# Nanobody variants against an Actinoplanes Tim44-like domain-containing protein

Target sequence: MLVSLYDDATEIKRTDPNIVLVEFLGAYLTDRDDQEAELYSCKAGVEFSQLREFRDEVKRVEVNYSVGIVVAWKNLSIQVLGNRATARVDIVRTISGGGEETFDPWKFEMSDEDGWRVCSADPA

Starting nanobody: QLQLVESGGGLVQAGGSMRLSCAASRNIIHYNIGWHRQAPGKQRELVAKIHLDGANYADSVKGRFTISRDNTKNTVYLQMNSLKVEDTAVYYCAALNDPNEVLYWGQGTQVTVSS

Folding the sequences together gives this model.
Amino acid sequence: MLVSLYDDATEIKRTDPNIVLVEFLGAYLTDRDDQEAELYSCKAGVEFSQLREFRDEVKRVEVNYSVGIVVAWKNLSIQVLGNRATARVDIVRTISGGGEETFDPWKFEMSDEDGWRVCSADPA
Amino acid sequence: QLQLVESGGGLVQAGGSMRLSCAASRNIIHYNIGWHRQAPGKQRELVAKIHLDGANYADSVKGRFTISRDNTKNTVYLQMNSLKVEDTAVYYCAALNDPNEVLYWGQGTQVTVSS
């Protein structure tokens, strides 16, 4: 009955802002899945317009040049002040199969309102 | 949440080879994925990790172990060659934060190297 030991991973754990941010980035930028990303987003007052434009630009480049672009991240750091946090991260774009990397520094604002959530994203 | 499942462990003679697999429940291309091991009575230690920008190895396994990924299968591998009795451990797959903090652990797979 080993399958039951893995069911614990279906619960969304919002106690660690590092995990919440990483899951948000994976959902929003890598999977481009708005429904999944909403699970890690603030309930009200979200501002992702700049991040949406970034994601739309990636899609445009993929279509216009018939390439795949892998989006990842590095150099993540989070400063927590009470129930707010500011995260800084370099978002990395790579054309599939290697080659040149482009990195873009970003700043994310997070709030702990019954669990950590991502509220906004802006170029840093 | 992300699930990681290791497989491929077992008994192997010293000098032999073994390949471990770490199957992920979804796309993991953006994670740092690491293999850790825990020998009896020891602390868990990172032995290899892979990200888009390359792979890194602990000194104790350089030249013998190779980490790789197959993104079409959401799977990361650890090829272990020239195995030594000292490599006997439970091997864990992990998704890592930068700098190297573990976000998710797998359940582990036993590797036993006999002389």
């Amino acid at each position: 009955m080993l399958v039951s030991l893995y069911d614990d991973a279906t619960e969304i754990k919002r106690t660690d802002p590092n995990i919440v941010l990483v899951e948000f980035l994976g959902a929003y930028l890598t999977d481009r899945d708005d429904q999944e990303a909403e699970l890690y987003s603030c309930k009200a007052g979200v501002e992702f317009s700049q991040l949406r434009e970034f994601r739309d630009e990636v899609k445009r480049v993929e279509v216009n040049y018939s390439v795949g672009i892998v989006v990842a991240w590095k150099n993540l750091s989070i400063q927590v002040l009470g129930n707010r946090a500011t995260a800084r991260v370099d978002i990395v774009r790579t054309i599939s199969g290697g080659g040149e990397e482009t990195f873009d520094p970003w700043k994310f604002e997070m709030s702990d309102e019954d669990g950590w959530r991502v509220c906004s994203a802006d170029p840093a | 949440q992300l699930q990681l499942v290791e497989s491929g462990g077992g008994l192997v003679q010293a000098g032999g080879s073994m390949r471990l697999s770490c199957a992920a429940s979804r796309n993991i291309i953006h994670y740092n994925i690491g293999w850790h091991r825990q020998a009896p009575g020891k602390q868990r230690e990172l032995v290899a990790k892979i990200h888009l920008d390359g792979a890194n190895y602990a000194d104790s396994v350089k030249g013998r172990f190779t980490i790789s990924r197959d993104n079409t299968k959401n799977t990361v591998y650890l090829q272990m060659n020239s195995l030594k009795v000292e490599d006997t451990a439970v091997y864990y797959c992990a998704a890592l934060n930068d700098p190297n903090e573990v976000l998710y652990w797998g359940q582990g797979t036993q590797v036993t190297v006999s002389s």

The site combined helical target residues, including Asn18, Ile19, Val22 and Glu23, with a strand running from Val70 to Lys74. The nanobody's CDR1 and CDR3 loops met the helical surface, while CDR2 lay beside the strand. Residues were numbered sequentially along each chain, without an antibody numbering scheme. Every structure and outcome here came from prediction, and none from experiment.

## CDR contacts along the strand

The first variant had asparagine in place of Tyr31 in CDR1 and tryptophan in place of Leu52 in CDR2. It underperformed the parent sequence, meaning the best design so far, in silico. Tyr31 had rested against target Val22 and hydrogen-bonded to target Glu23, whereas Leu52 had only grazed the strand. No reliable pose emerged, and neither replacement could be blamed alone.

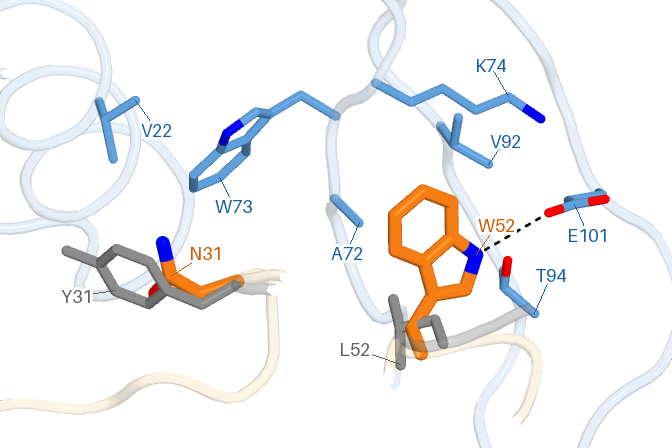
Asparagine in place of Tyr31 and tryptophan in place of Leu52, with old side chains gray, new ones orange, and target residues including Val22 and Ala72 blue. Dashes in these pictures mark polar contacts in a single prediction; the text follows the consensus of the predictions, so the two can differ.

With asparagine in place of Asp98 in CDR3, the nanobody was predicted to bind more weakly. Asp98 had hydrogen-bonded to the backbone of target Asn75, and the variant could not be placed with confidence. Since asparagine is similar in size but neutral, the charge may have mattered.

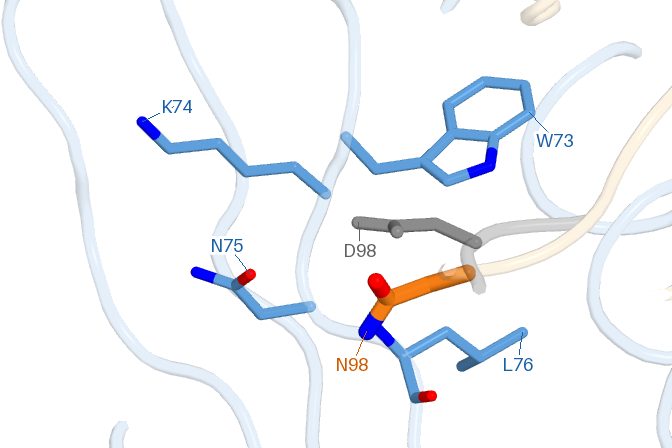
Asparagine in place of Asp98, near target Lys74, Asn75 and Leu76.

Leucine in place of CDR1's His30, together with phenylalanine in place of Leu52, underperformed badly in silico. His30 had contacted target Gly26, Ala72 and Trp73 and hydrogen-bonded to target Thr30. Without a dependable pose, the contacts could not explain the decline.

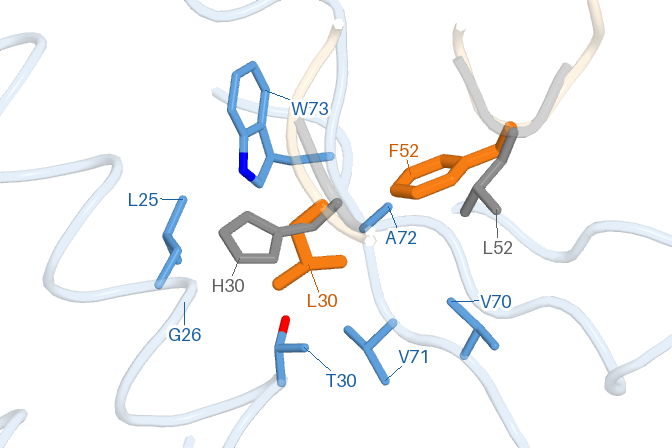
Leucine in place of His30 and phenylalanine in place of Leu52, laid onto the parent's pose near target Thr30, Val70 and Ala72.

Tryptophan in place of His51 in CDR2 outperformed the parent sequence in silico and was carried forward. Histidine had scarcely reached target Ala72 and Trp73, but tryptophan packed against these as well as Lys74 and Val92. Binder Asn97 also gained contact with target Leu76. The larger ring probably buried more of the strand surface.

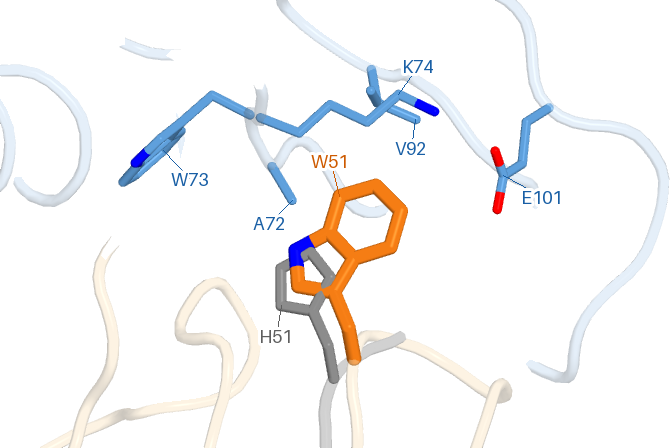
Tryptophan in place of His51, with target Ala72, Trp73, Lys74 and Val92.

Tyrosine in place of Leu52 weakened predicted binding. Leucine's glancing contacts gave way to packing against target Ala72 and Lys74, but binder Trp51 lost target Ala72 and Val92, and binder Asp53 approached the like-charged target Glu101. The adjacent rings may have competed for one surface, outweighing a regained hydrogen bond from binder His30 to target Thr30.

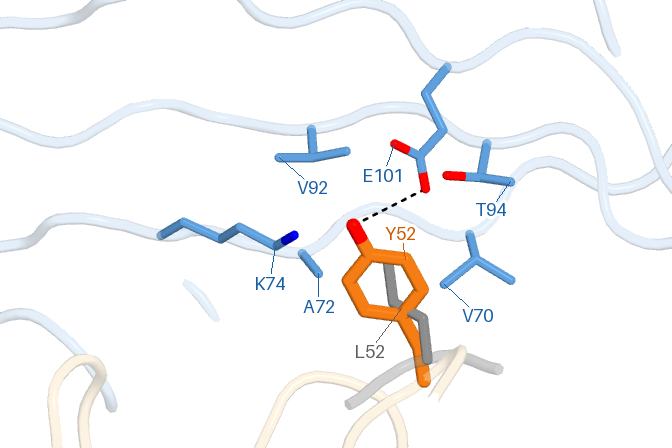
Tyrosine in place of Leu52, near target Ala72, Lys74, Val92 and Glu101.

A variant with tryptophan in place of Asp98 was predicted to bind far more weakly. The ring lay against target Lys74 and Asn75 without aspartate's hydrogen bond to the backbone, and binder Trp51 lost its packing with target Trp73. A new bond from binder Asn27 to target Asp31 apparently could not compensate.

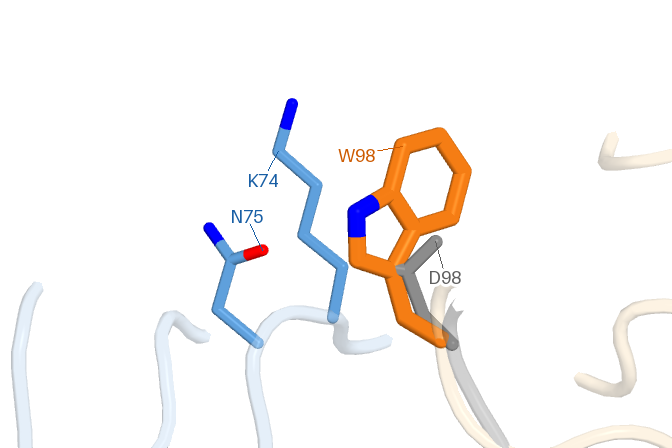
Tryptophan in place of Asp98, beside target Lys74 and Asn75.

Tyrosine in place of Trp51 underperformed in silico. It kept contact with target Ala72 and Lys74 and hydrogen-bonded to the backbone of target Trp73, but no longer packed against that residue or Val92. Broad coverage seemed to matter more here than the added polar bond.

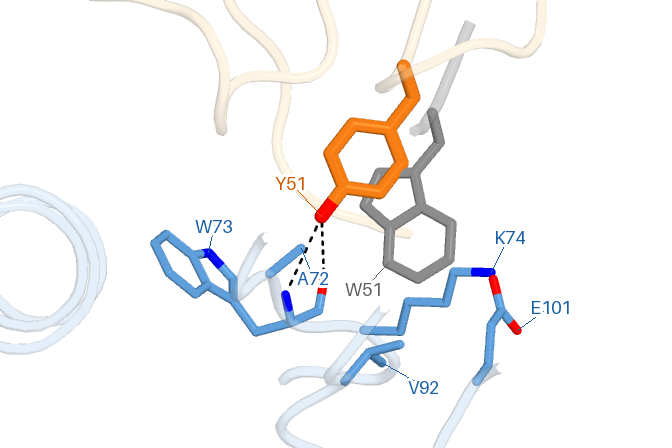
Tyrosine in place of Trp51, with target Ala72, Trp73, Lys74 and Val92.

## CDR3 and the helical surface

Tyrosine in place of the binder's Glu101 tightened predicted binding and joined the parent sequence. Glutamate had sat close to another negative charge, target Asp16. Tyrosine instead hydrogen-bonded to that aspartate and leaned on target Asn18, so relief of repulsion, the new contacts or both could have contributed.

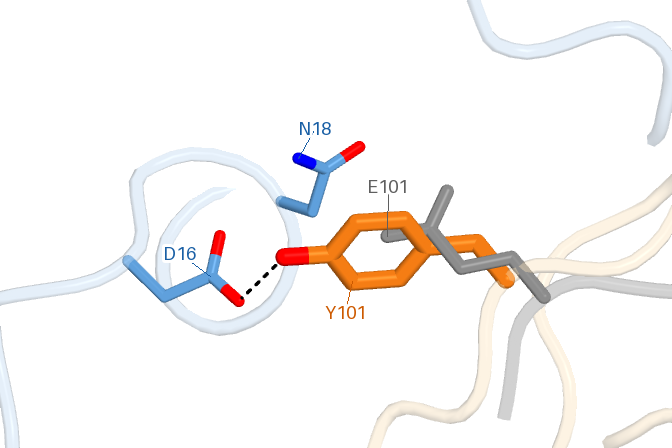
Tyrosine in place of binder Glu101, beside target Asp16 and Asn18.

Combining tyrosine in place of Asn97 with glycine in place of Tyr104 gave much weaker predicted binding. The original side chains had hydrogen-bonded to target Asn18 and Glu23, respectively, and Asn97 had also touched target Leu76. The variant had no trustworthy pose, leaving crowding at 97 and lost contact at 104 as possible causes.

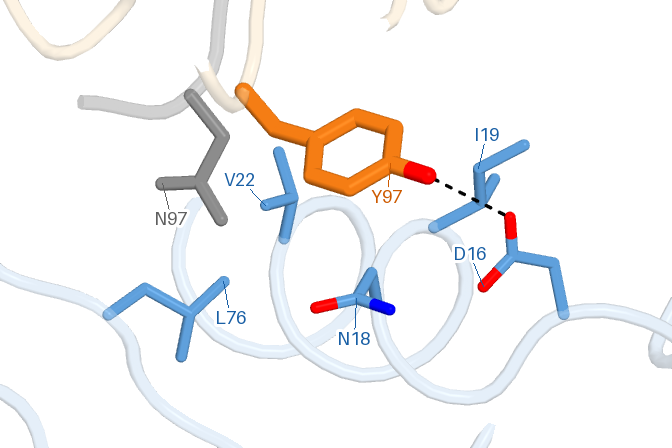
Tyrosine in place of Asn97, near target Asn18, Val22 and Leu76.

Histidine in place of Tyr104 underperformed the parent sequence in silico. It preserved the hydrogen bond to target Glu23 and added packing against target Ile19. The backbone of binder Leu2 also bonded to target Glu23, and binder Arg26 paired with target Glu36. These gains left the outcome unexplained.

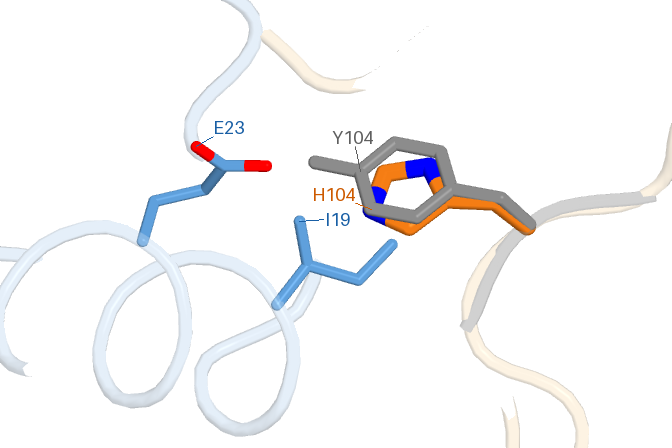
Histidine in place of Tyr104, beside target Ile19 and Glu23.

## CDR1 and CDR3 across the site

With glycine in place of His30 and glutamate in place of CDR2's Gly54, the nanobody was predicted to bind more tightly, and both replacements were kept. Gly30 only brushed the surface histidine had covered, while position 54, previously without steady contact, now put an acid near target Glu101.

Neither local change looked favorable, and binder Tyr31 lost its bond to target Glu23. However, the binder's Leu2 backbone, Arg26 and Asn27 gained contacts with target Glu23, Glu36 and Thr30, respectively. CDR1 may have settled differently, although neither replacement could be credited alone.

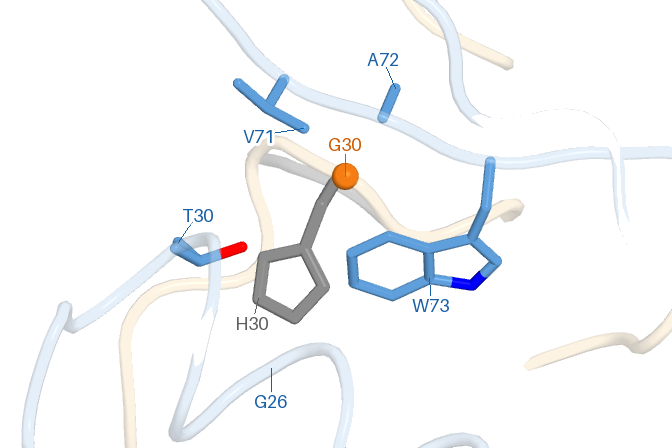
Glycine in place of His30, near target Thr30, Val71, Ala72 and Trp73.

Predicted binding weakened with tyrosine in place of Asp98. Aspartate now only skimmed target Lys74, Asn75 and Leu76, whereas tyrosine packed against Asn75. The contacts did not account for the result, though a small acid may have suited the nearby lysine.

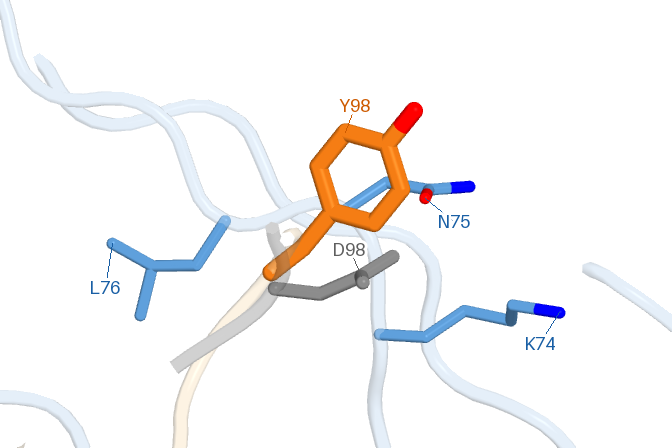
Tyrosine in place of Asp98, with target Lys74, Asn75 and Leu76.

Isoleucine in place of Gly30 underperformed in silico. It filled the space against target Thr30, Ala72 and Trp73, and binder Tyr31 recovered its bond to target Glu23. Yet binder Gln1, Leu2 and Arg26 lost polar contacts with target Lys13, Glu23 and Glu36, respectively. Bulk at position 30 plausibly shifted CDR1 and the neighboring N-terminus.

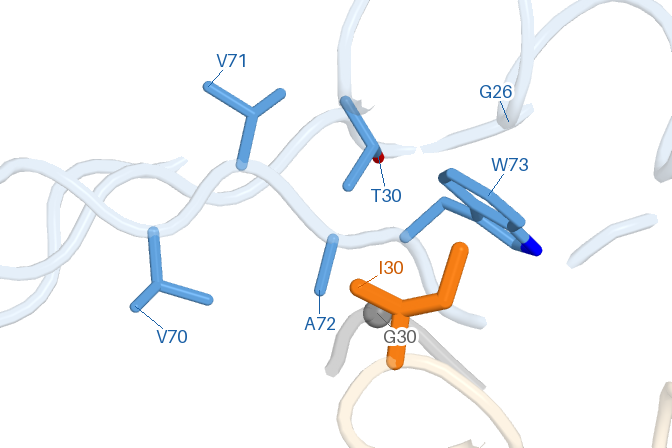
Isoleucine in place of Gly30, near target Thr30, Ala72 and Trp73.

Lysine in place of Arg26 in CDR1, with isoleucine in place of Tyr101, left predicted binding about the same, so the parent sequence stayed. Lysine preserved the salt bridges to target Glu23 and Glu36, while isoleucine gave up tyrosine's contacts with target Asp16 and Asn18. Unless the replacements offset each other, avoiding a negative charge at binder position 101 probably mattered more than those contacts.

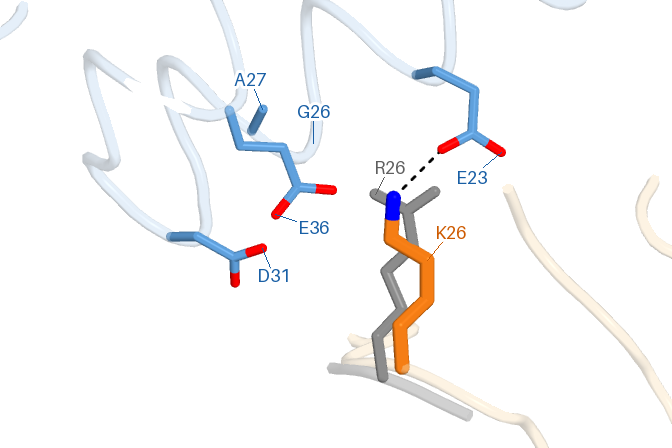
Lysine in place of Arg26, with target Glu23, Asp31 and Glu36.

Glutamine in place of Arg26 outperformed the parent sequence in silico and was retained. The salt bridges gave way to a hydrogen bond with target Glu23. Binder Asn27 exchanged packing against target Thr30 for a bond to target Asp31, binder Ile29 met target Thr30, and binder Trp51 reached target Glu101. The shorter, neutral side chain may have allowed a better overall fit.

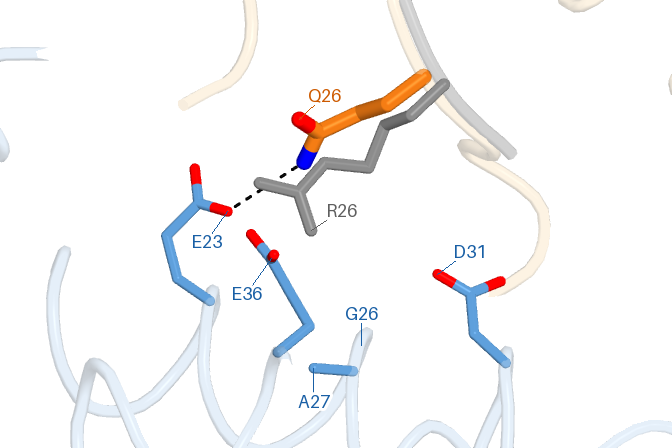
Glutamine in place of Arg26, with target Glu23, Asp31 and Glu36.

A variant carrying asparagine in place of Asp98 and glutamate in place of Tyr101 was predicted to bind far more weakly. Position 98 remained in marginal contact, while position 101 lost its bond to target Asp16 and hardly reached target Asn18. Binder Trp51 also lost target Glu101 and Phe103. Both new residues had been disfavored in earlier single comparisons, so both probably contributed.

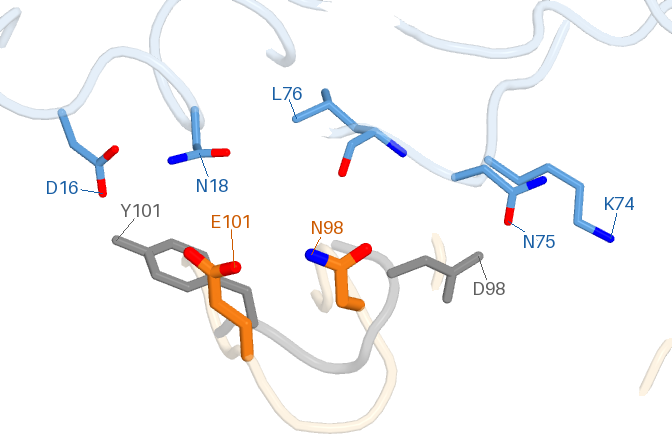
Asparagine in place of Asp98 and glutamate in place of Tyr101, near target Asp16, Asn18 and Leu76.

Leucine in place of Asp98, paired with phenylalanine in place of CDR3's Leu103, underperformed by a wide margin in silico. Leu103 had nestled against target Asn18, Ile19 and Val22. The nanobody now adopted a different pose, with Phe103 against target Asn64 and Tyr65 and Leu98 against target Arg93, Glu100 and Thr102. Either replacement could have disrupted the original fit.

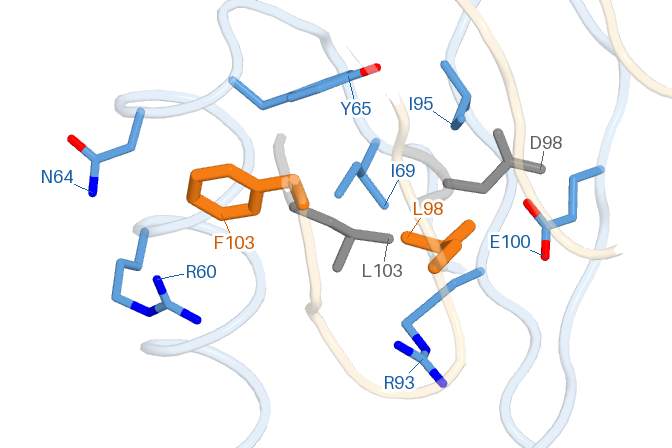
Leucine in place of Asp98 and phenylalanine in place of Leu103, with the parent laid onto the new pose near target Asn64, Tyr65 and Arg93.

## The whole interface

The best design carried Gln26, Gly30, Trp51, Glu54 and Tyr101. It far outperformed the starting nanobody in silico, and its interface was predicted with confidence.

Final sequence: QLQLVESGGGLVQAGGSMRLSCAASQNIIGYNIGWHRQAPGKQRELVAKIWLDEANYADSVKGRFTISRDNTKNTVYLQMNSLKVEDTAVYYCAALNDPNYVLYWGQGTQVTVSS

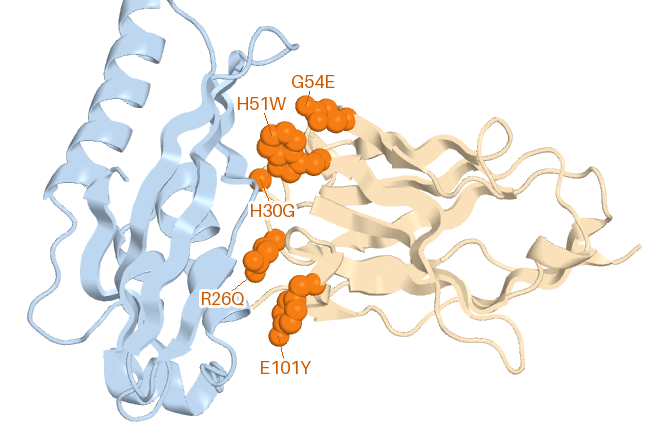
The final complex, with the target pale blue, the binder pale orange and side chains that differ from the start as orange spheres.

The predictions favored a broad aromatic at binder position 51, where tryptophan covered target Ala72 to Lys74, Val92, Glu101 and Phe103. On the helical surface, binder Tyr31 and Leu103 supplied hydrophobic packing, Asn97 bonded to target Asn18, and Gln26, Tyr104 and the Leu2 backbone bonded to target Glu23. Binder positions 31, 97 and 103 were changed only in pairs, so their individual needs remained uncertain.

The predictions also preferred glutamine to arginine at binder position 26, glycine to isoleucine at 30, tyrosine to histidine at 104, and an uncharged residue at 101. Binder Glu54 ended in a salt bridge with target Lys74 but was never tested alone. The changes they discouraged were aromatics at 52, smaller rings at 51, an acid facing target Asp16, and every replacement tried for binder Asp98, however sparse its contacts appeared.